Nanobody variants against an actinomycete ankyrin repeat protein

The starting design was a 121-residue nanobody (VHH) set against helices and loops of an ankyrin repeat domain-containing protein from Actinomycetes. All structures and binding effects here were computed, not measured.

Target: MTPAHLAVEMEDLPRLRELLDGGADIEEVDGELTLLQHAIDTEIDGHTQTGEPLHVDVTAYLLARGADPLASPLASGAGSALHMAQLRGHWLAVALIEAFVKRRG

Starting design: ELQLVESGGGLVQAGGSLTVSCAASGSISGIVILGWSRQAPGKERELVAEIYRFGRTKYADTVKGRFTISRDNAKNTLYLQMNSLKPEDTAMYYCAALTKENYESAEYNYWGQGTQVTVSG

The two are predicted to dock like this:
């Protein structure tokens, strides 16, 4: 796992910021997931497996840094991040991405 | 500290199956990633498979569809089920862990001693 993907796995926003500021590729793919897809996967898995409240802060930060929620890179087997959020039932990520896409028009 | 001990290696015919195991003991609560790597004679060690803290897995292209990584948290044991084995799979198989005190480096910091898998034919 790359350092940026590991920061997403650990939900370590300060570390993720440091790596992105240092030039990490916002669209980097590891394990067939982009950073944004990985964030959605981790957020929903954490919620369903631990019972902790669903949160969306890692997804939100990656969107703010310019991650493309509609991209479906060939190296990623999971479709777009929006599609994944819909399939996984991550309703906070769906709401956020839809608002983001609508704002950009 | 954290100790990793592999077992289950052996000799198997091409096309056969084998499961290797890795028992984890000691400071196991800090584990972030568990994985299998292998090293054939004269080659670099290569990642085979990883399992992440919520159960998502990653496989090397050379083993996708043939190998399955899994874990049993009640037994603190990591498994690699290897099916449709080929002579090219012959290697020393190592269990590895990345723990939270070292995760920022993204490099495994604990390794087992390895178990030999030899595929004939």
């Amino acid at each position: 796992m790359t350092p940026a993907h590991l920061a997403v796995e650990m939900e370590d926003l300060p570390r993720l910021r440091e790596l992105l500021d240092g030039g990490a590729d916002i669209e980097e793919v590891d394990g067939e997931l982009t950073l944004l897809q990985h964030a959605i996967d981790t957020e929903i898995d954490g919620h369903t497996q631990t019972g902790e409240p669903l949160h969306v802060d890692v997804t939100a930060y990656l969107l703010a840094r310019g991650a493309d929620p509609l991209a479906s890179p060939l190296a990623s087997g999971a479709g777009s991040a929006l599609h994944m959020a819909q399939l996984r039932g991550h309703w906070l990520a769906v709401a956020l991405i839809e608002a983001f896409v609508k704002r950009r028009g | 500290e954290l100790q990793l001990v592999e077992s289950g290696g052996g000799l198997v015919q091409a096309g056969g199956s084998l499961t290797v195991s890795c028992a984890a003991s000691g400071s196991i609560s800090g584990i972030v990633i568990l994985g299998w790597s292998r090293q054939a004679p004269g080659k670099e060690r290569e990642l085979v498979a990883e399992i992440y803290r919520f159960g998502r897995t990653k496989y090397a292209d050379t083993v996708k569809g043939r190998f399955t990584i899994s874990r049993d948290n009640a037994k603190n044991t990591l498994y690699l089920q290897m099916n449709s084995l080929k002579p090219e799979d012959t290697a020393m198989y190592y269990c590895a862990a990345l723990t939270k005190e070292n995760y920022e480096s993204a490099e495994y910091n604990y390794w087992g001693q390895g178990t030999q898998v030899t595929v004939s034919g």

Numbering is sequential along each chain rather than by an antibody scheme. In the binder's CDR2, Y52 and R53 met target E9, F54 lay on the helix around target G46, and R56 and K58 formed salt bridges with target D41 and D30. Binder V32, I33, L98 and Y103 covered the target's hydrophobic L6 and M10, while framework K64 paired with target E32. Binder E104 sat near a like charge, target D12. This design was the first baseline.

1. The first variant was R56->V + Y103->W. Binder R56 had touched target L33, H38 and D41, and Y103 had met target L6, M10 and D12. These replacements within the binding region were predicted to strongly disfavor binding. The binder could not be placed reliably. Lost polar bonds or the bulk of tryptophan may have been responsible.

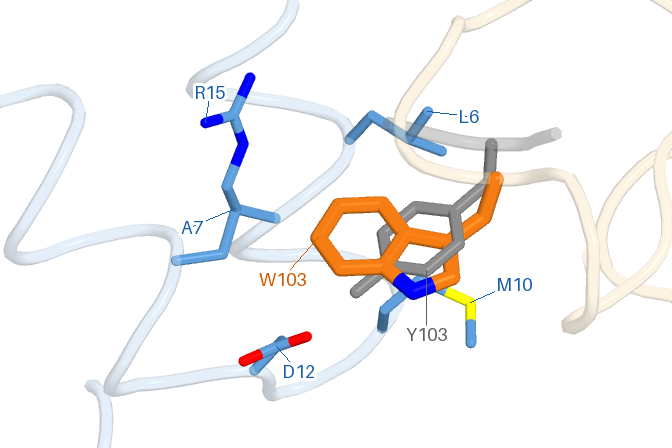
Binder Y103->W, with the old side chain gray, the new one orange, and target L6, A7, M10, D12 and R15 blue. Dashes in these pictures mark polar contacts in a single prediction; the description keeps to bonds found in a majority of the models.

2. R53->K + Y103->F altered binder residues that had hydrogen-bonded to target E9 and D12, respectively. The pair was a large predicted loss for binding. No trustworthy arrangement of the complex emerged, so although both replacements were conservative, the cost could not be assigned to either.

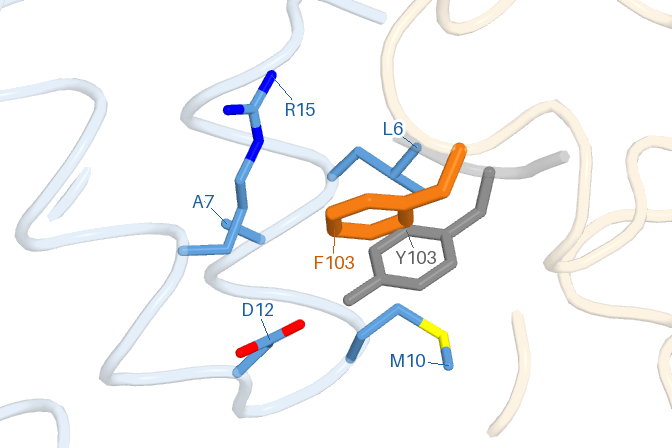
Binder Y103->F beside target L6, A7, M10, D12 and R15.

3. K58->N replaced the CDR2 lysine that had paired with target D30 and rested against G31. Following the replacement, the modelled complex showed essentially unchanged binding, and the baseline stayed. N58 only grazed G31, while binder R53 picked up target M10. The D30 salt bridge therefore seemed dispensable in this setting.

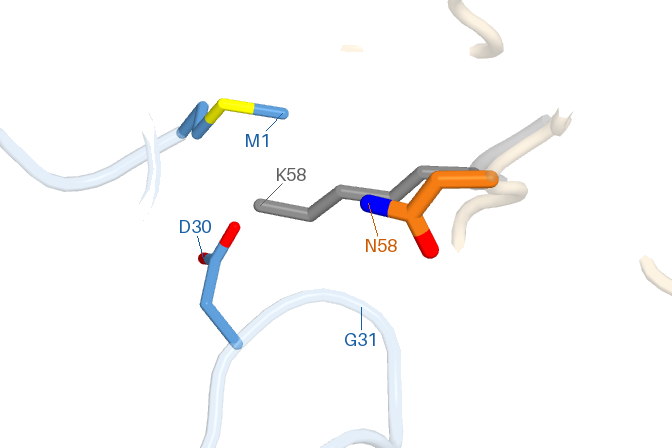
Binder K58->N near target M1, D30 and G31.

4. F54->Q exchanged the CDR2 ring that had lain across target T42, D45, G46 and Q49. This replacement was computed to heavily disfavor binding, and the binder's placement became uncertain. A helical glycine such as G46 leaves a shallow, open surface, which a flat ring probably covered better than a flexible, polar glutamine could.

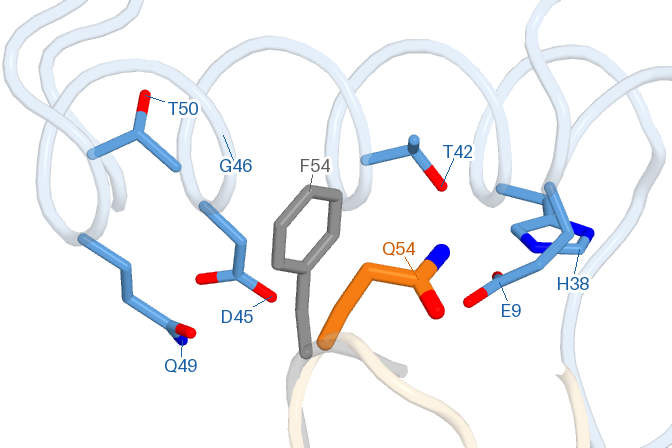
Binder F54->Q, overlaid on the earlier design's pose, with target T42, D45, G46 and Q49.

5. In F54->T + K58->I, the old binder residues had contacted the target's G46 helix and its D30–G31 loop, respectively. The combination was a large predicted loss, with no dependable model of the interface. Since position 58 had tolerated asparagine, suspicion fell on the missing ring, although isoleucine could also have contributed.

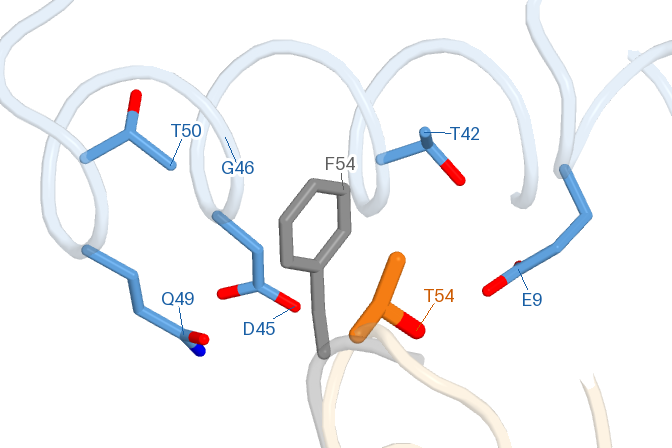
Binder F54->T, overlaid on the earlier design's pose, with target T42, D45, G46 and Q49.

6. I33->V trimmed one carbon from a CDR1 residue that had leaned on target L6. Following this replacement, the complex showed improved predicted binding, and V33 entered the baseline. Valine scarcely reached L6, while binder R53 gained contact with target M10. The smaller side chain may have let the loops settle differently, but the contacts did not clearly explain the gain.

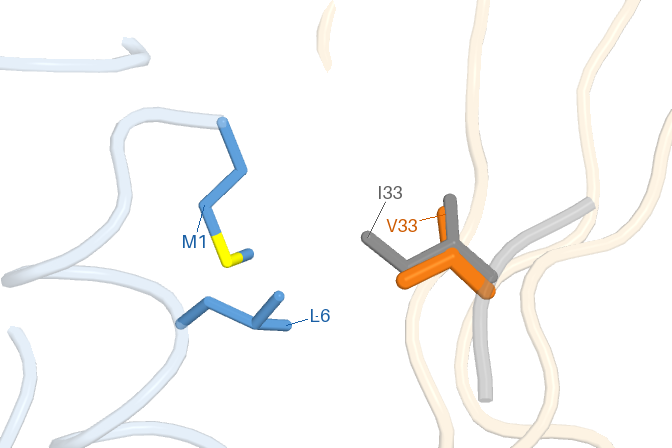
Binder I33->V next to target M1 and L6.

7. Y103->F removed the hydroxyl from the CDR3 tyrosine that had covered target L6 and M10 and hydrogen-bonded to D12. The replacement was predicted to disfavor binding and was dropped. F103 touched target L6, D12 and R15 but lost M10 and the hydrogen bond, suggesting that a polar partner for D12 mattered here.

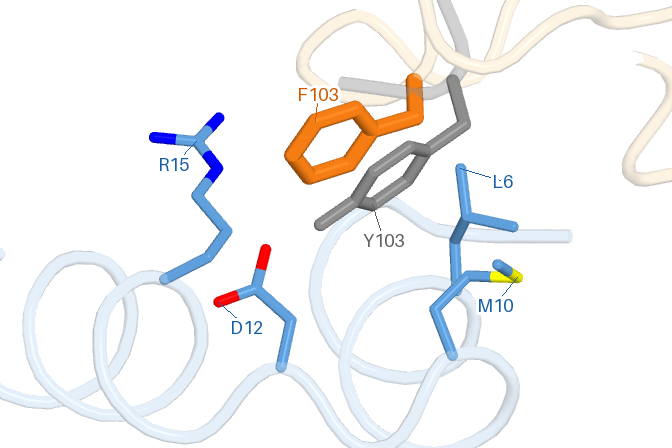
Binder Y103->F among target L6, M10, D12 and R15.

8. Y52->N + F54->Y changed two CDR2 aromatics, the first previously against target M1 and E9, the second on the G46 helix. Together they were a computed loss for binding. N52 hydrogen-bonded to E9 but left M1, and Y54 kept its helix contacts except T42. Binder E50 and R53 also lost hydrogen bonds to target M1 and E9. Either replacement could have unsettled the loop.

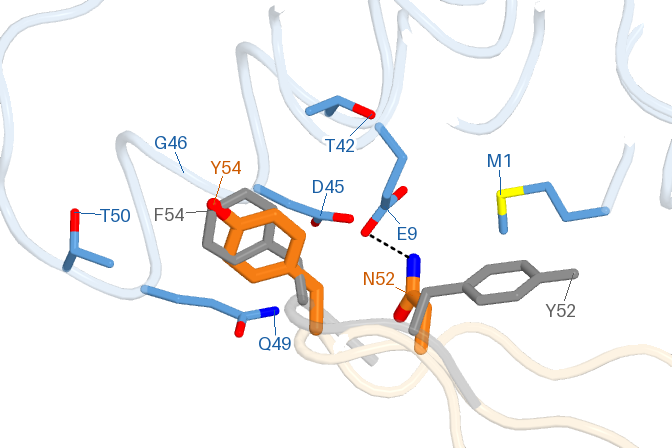
Binder Y52->N + F54->Y with target M1, E9, T42, D45, G46 and Q49.

9. The next variant was Y52->K + K100->L. Binder Y52 had rested on target M1 and E9, whereas K100 had only brushed target M10. Following these replacements, the modelled complex showed impaired binding. K52 reached target M1, E9 and H38, L100 remained peripheral, and binder E50 lost its hydrogen bond to M1. Lysine may have supported its neighbors less well than a rigid ring, though it was not tested alone.

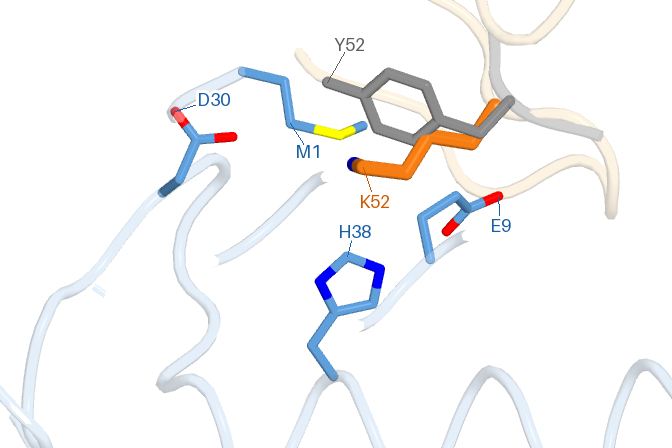
Binder Y52->K amid target M1, E9, D30 and H38.

10. Y103->R put a positive charge where the binder's tyrosine had met target L6, M10 and D12. It had a roughly neutral influence on predicted binding, so tyrosine stayed. R103 kept M10 and formed a salt bridge with D12, while binder A106 took up contact with L6. Set beside the phenylalanine result, this suggested that engaging D12 mattered more than having a ring.

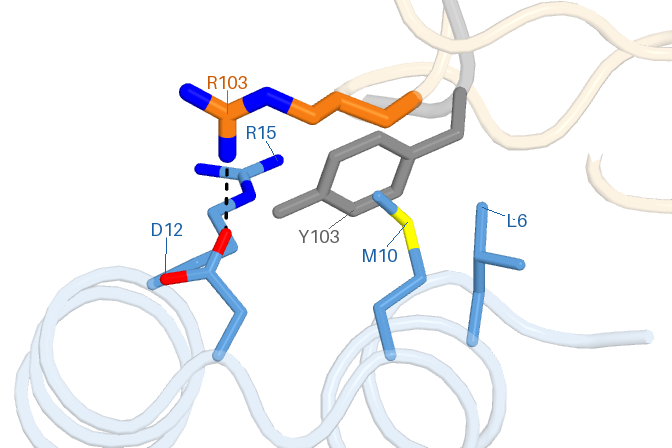
Binder Y103->R facing target L6, M10, D12 and R15.

11. In R56->H + K58->R, binder R56 had contacted target L33 and hydrogen-bonded to H38, and K58 had paired with target D30. The combination was a predicted gain for binding, and both replacements joined the baseline. H56 lay against target G31 and L33, R58 preserved the salt bridge, and binder V33 and E50 closed onto target M1. A better fit around the target's loop and N-terminus seemed plausible, but neither replacement could be credited separately.

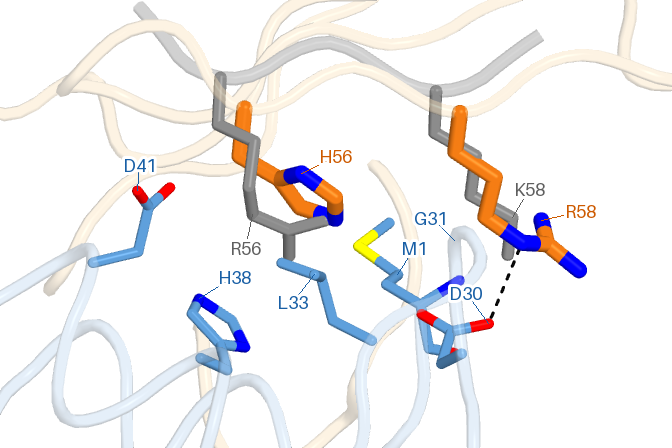
Binder R56->H + K58->R with target M1, D30, G31, L33, H38 and D41.

12. Y52->N + R58->H changed two binder partners of target D30: Y52, which now hydrogen-bonded to it while touching target E9 and H38, and the salt-bridging R58. Following these replacements, predicted binding was severely impaired. The binder had no reliable placement. Shortening both side chains may have left this acidic region without adequate partners.

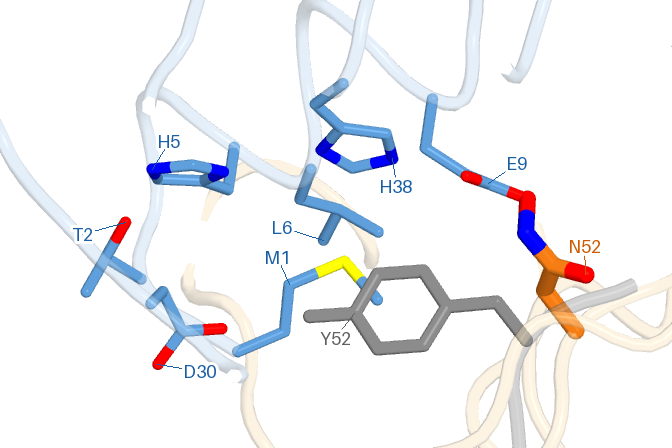
Binder Y52->N near target M1, L6, E9, D30 and H38.

13. F54->L + H56->R replaced the binder ring spanning target T42 to T50 and reverted the histidine beside target G31 and L33. The pair was computed to strongly disfavor binding. L54 retained only its backbone hydrogen bond to target Q49, while R56 formed a salt bridge with target D41. Hydrophobicity alone appeared insufficient at position 54, although the reversion may have shared the cost.

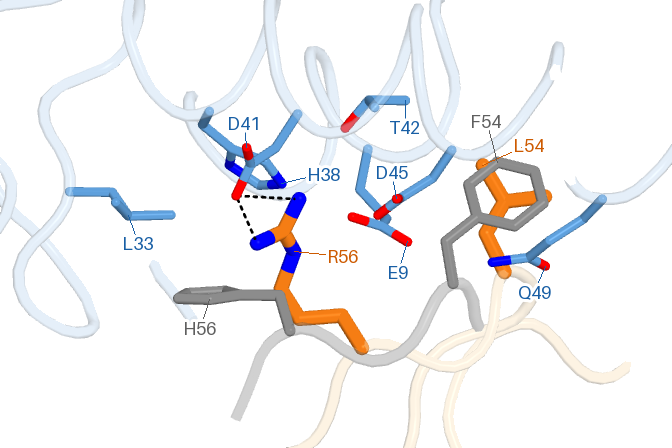
Binder F54->L + H56->R with target L33, H38, D41, T42, D45 and Q49.

14. E104->R + Y108->V altered CDR3, where E104 had sat near the like charge of target D12 and Y108 had touched target M1. This was a predicted loss for binding. R104 formed a salt bridge with D12 and contacted target R15, but V108 made no lasting contact, and binder V33 and E50 no longer nestled against M1. Loosening around M1 may have outweighed the new charge pair.

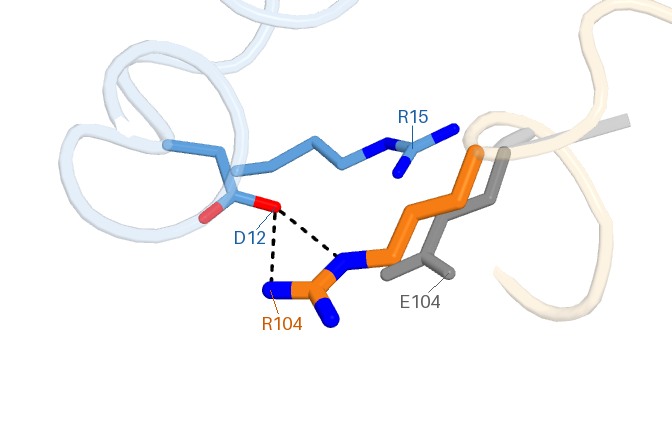
Binder E104->R beside target D12 and R15.

15. E104->K + Y108->F changed the same binder residues, the acid near target D12 and the ring on target M1. Following these replacements, the modelled complex showed improved binding, and the variant became the baseline. K104 rested on target R15, F108 held M1, and binder Y103 regained target L6. Relieving repulsion while keeping a ring on M1 was a likely explanation, though the two effects were not separated.

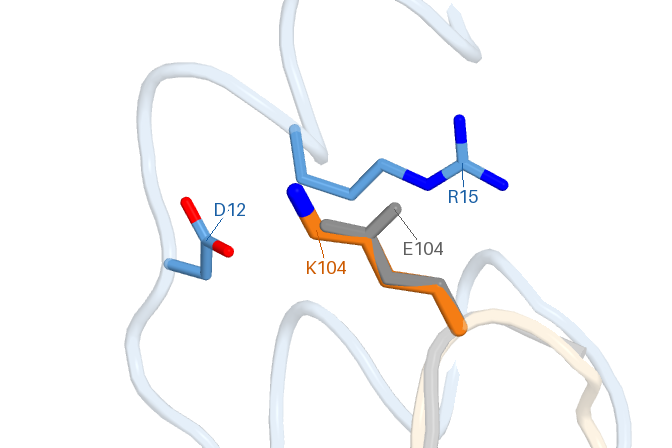
Binder E104->K beside target D12 and R15.

16. K104->P + A106->G replaced CDR3 residues that had contacted target R15 and P3, respectively. They were predicted to sharply disfavor binding. P104 hardly reached R15, G106 left P3 and merely skimmed target L6, and contacts with target M1 and H38 thinned elsewhere. Proline restricts the backbone and glycine frees it, so the loop may have changed shape.

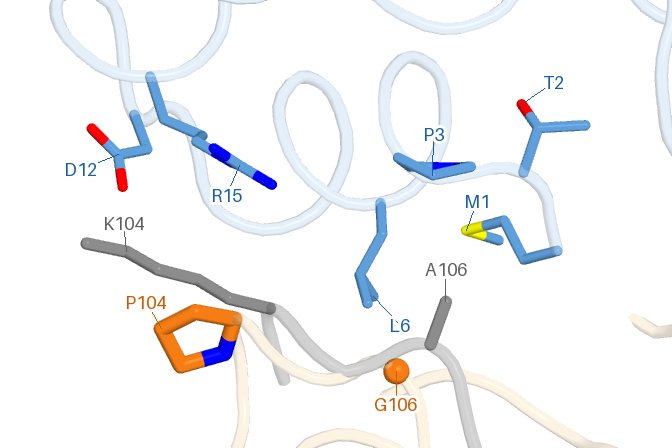
Binder K104->P + A106->G with target M1, P3, L6, D12 and R15.

The best design was variant 15, carrying I33->V + R56->H + K58->R + E104->K + Y108->F. Its predicted binding was far better than that of the start, and its interface was modelled with confidence.

Final design: ELQLVESGGGLVQAGGSLTVSCAASGSISGIVVLGWSRQAPGKERELVAEIYRFGHTRYADTVKGRFTISRDNAKNTLYLQMNSLKPEDTAMYYCAALTKENYKSAEFNYWGQGTQVTVSG

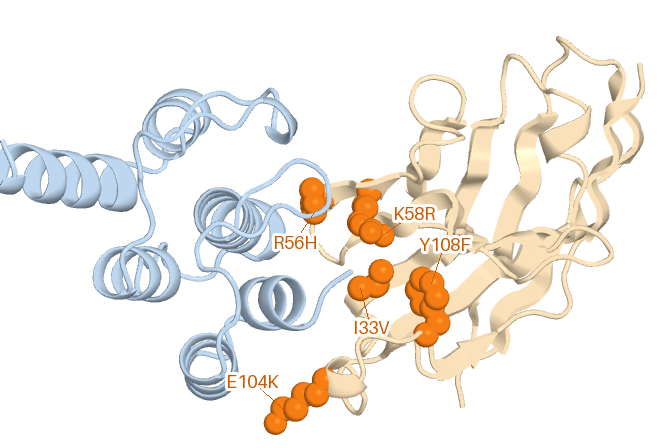
The whole final complex, with the target pale blue, the binder pale orange, and side chains that differ from the start as orange spheres.

Overall, the predictions favored an interface carried by CDR2 and CDR3. In CDR2, that meant phenylalanine at 54 on the target's G46 helix, tyrosine at 52 and arginine at 53 around target E9, and histidine at 56 together with arginine at 58 along the target's D30–L33 loop. In CDR3, position 103 did best with a polar partner for target D12 that also touched M10, either tyrosine or arginine. Lysine at 104 was favored alongside phenylalanine at 108, which joined binder V33, E50 and L98 around target M1.

The predictions went against every variant that replaced binder F54 or Y52, though most of these carried a second replacement. They also argued against phenylalanine at 103, arginine at 104 paired with valine at 108, and proline at 104 paired with glycine at 106. New salt bridges did not ensure better predicted binding, and charge changes appeared most useful when the aromatic contacts stayed intact.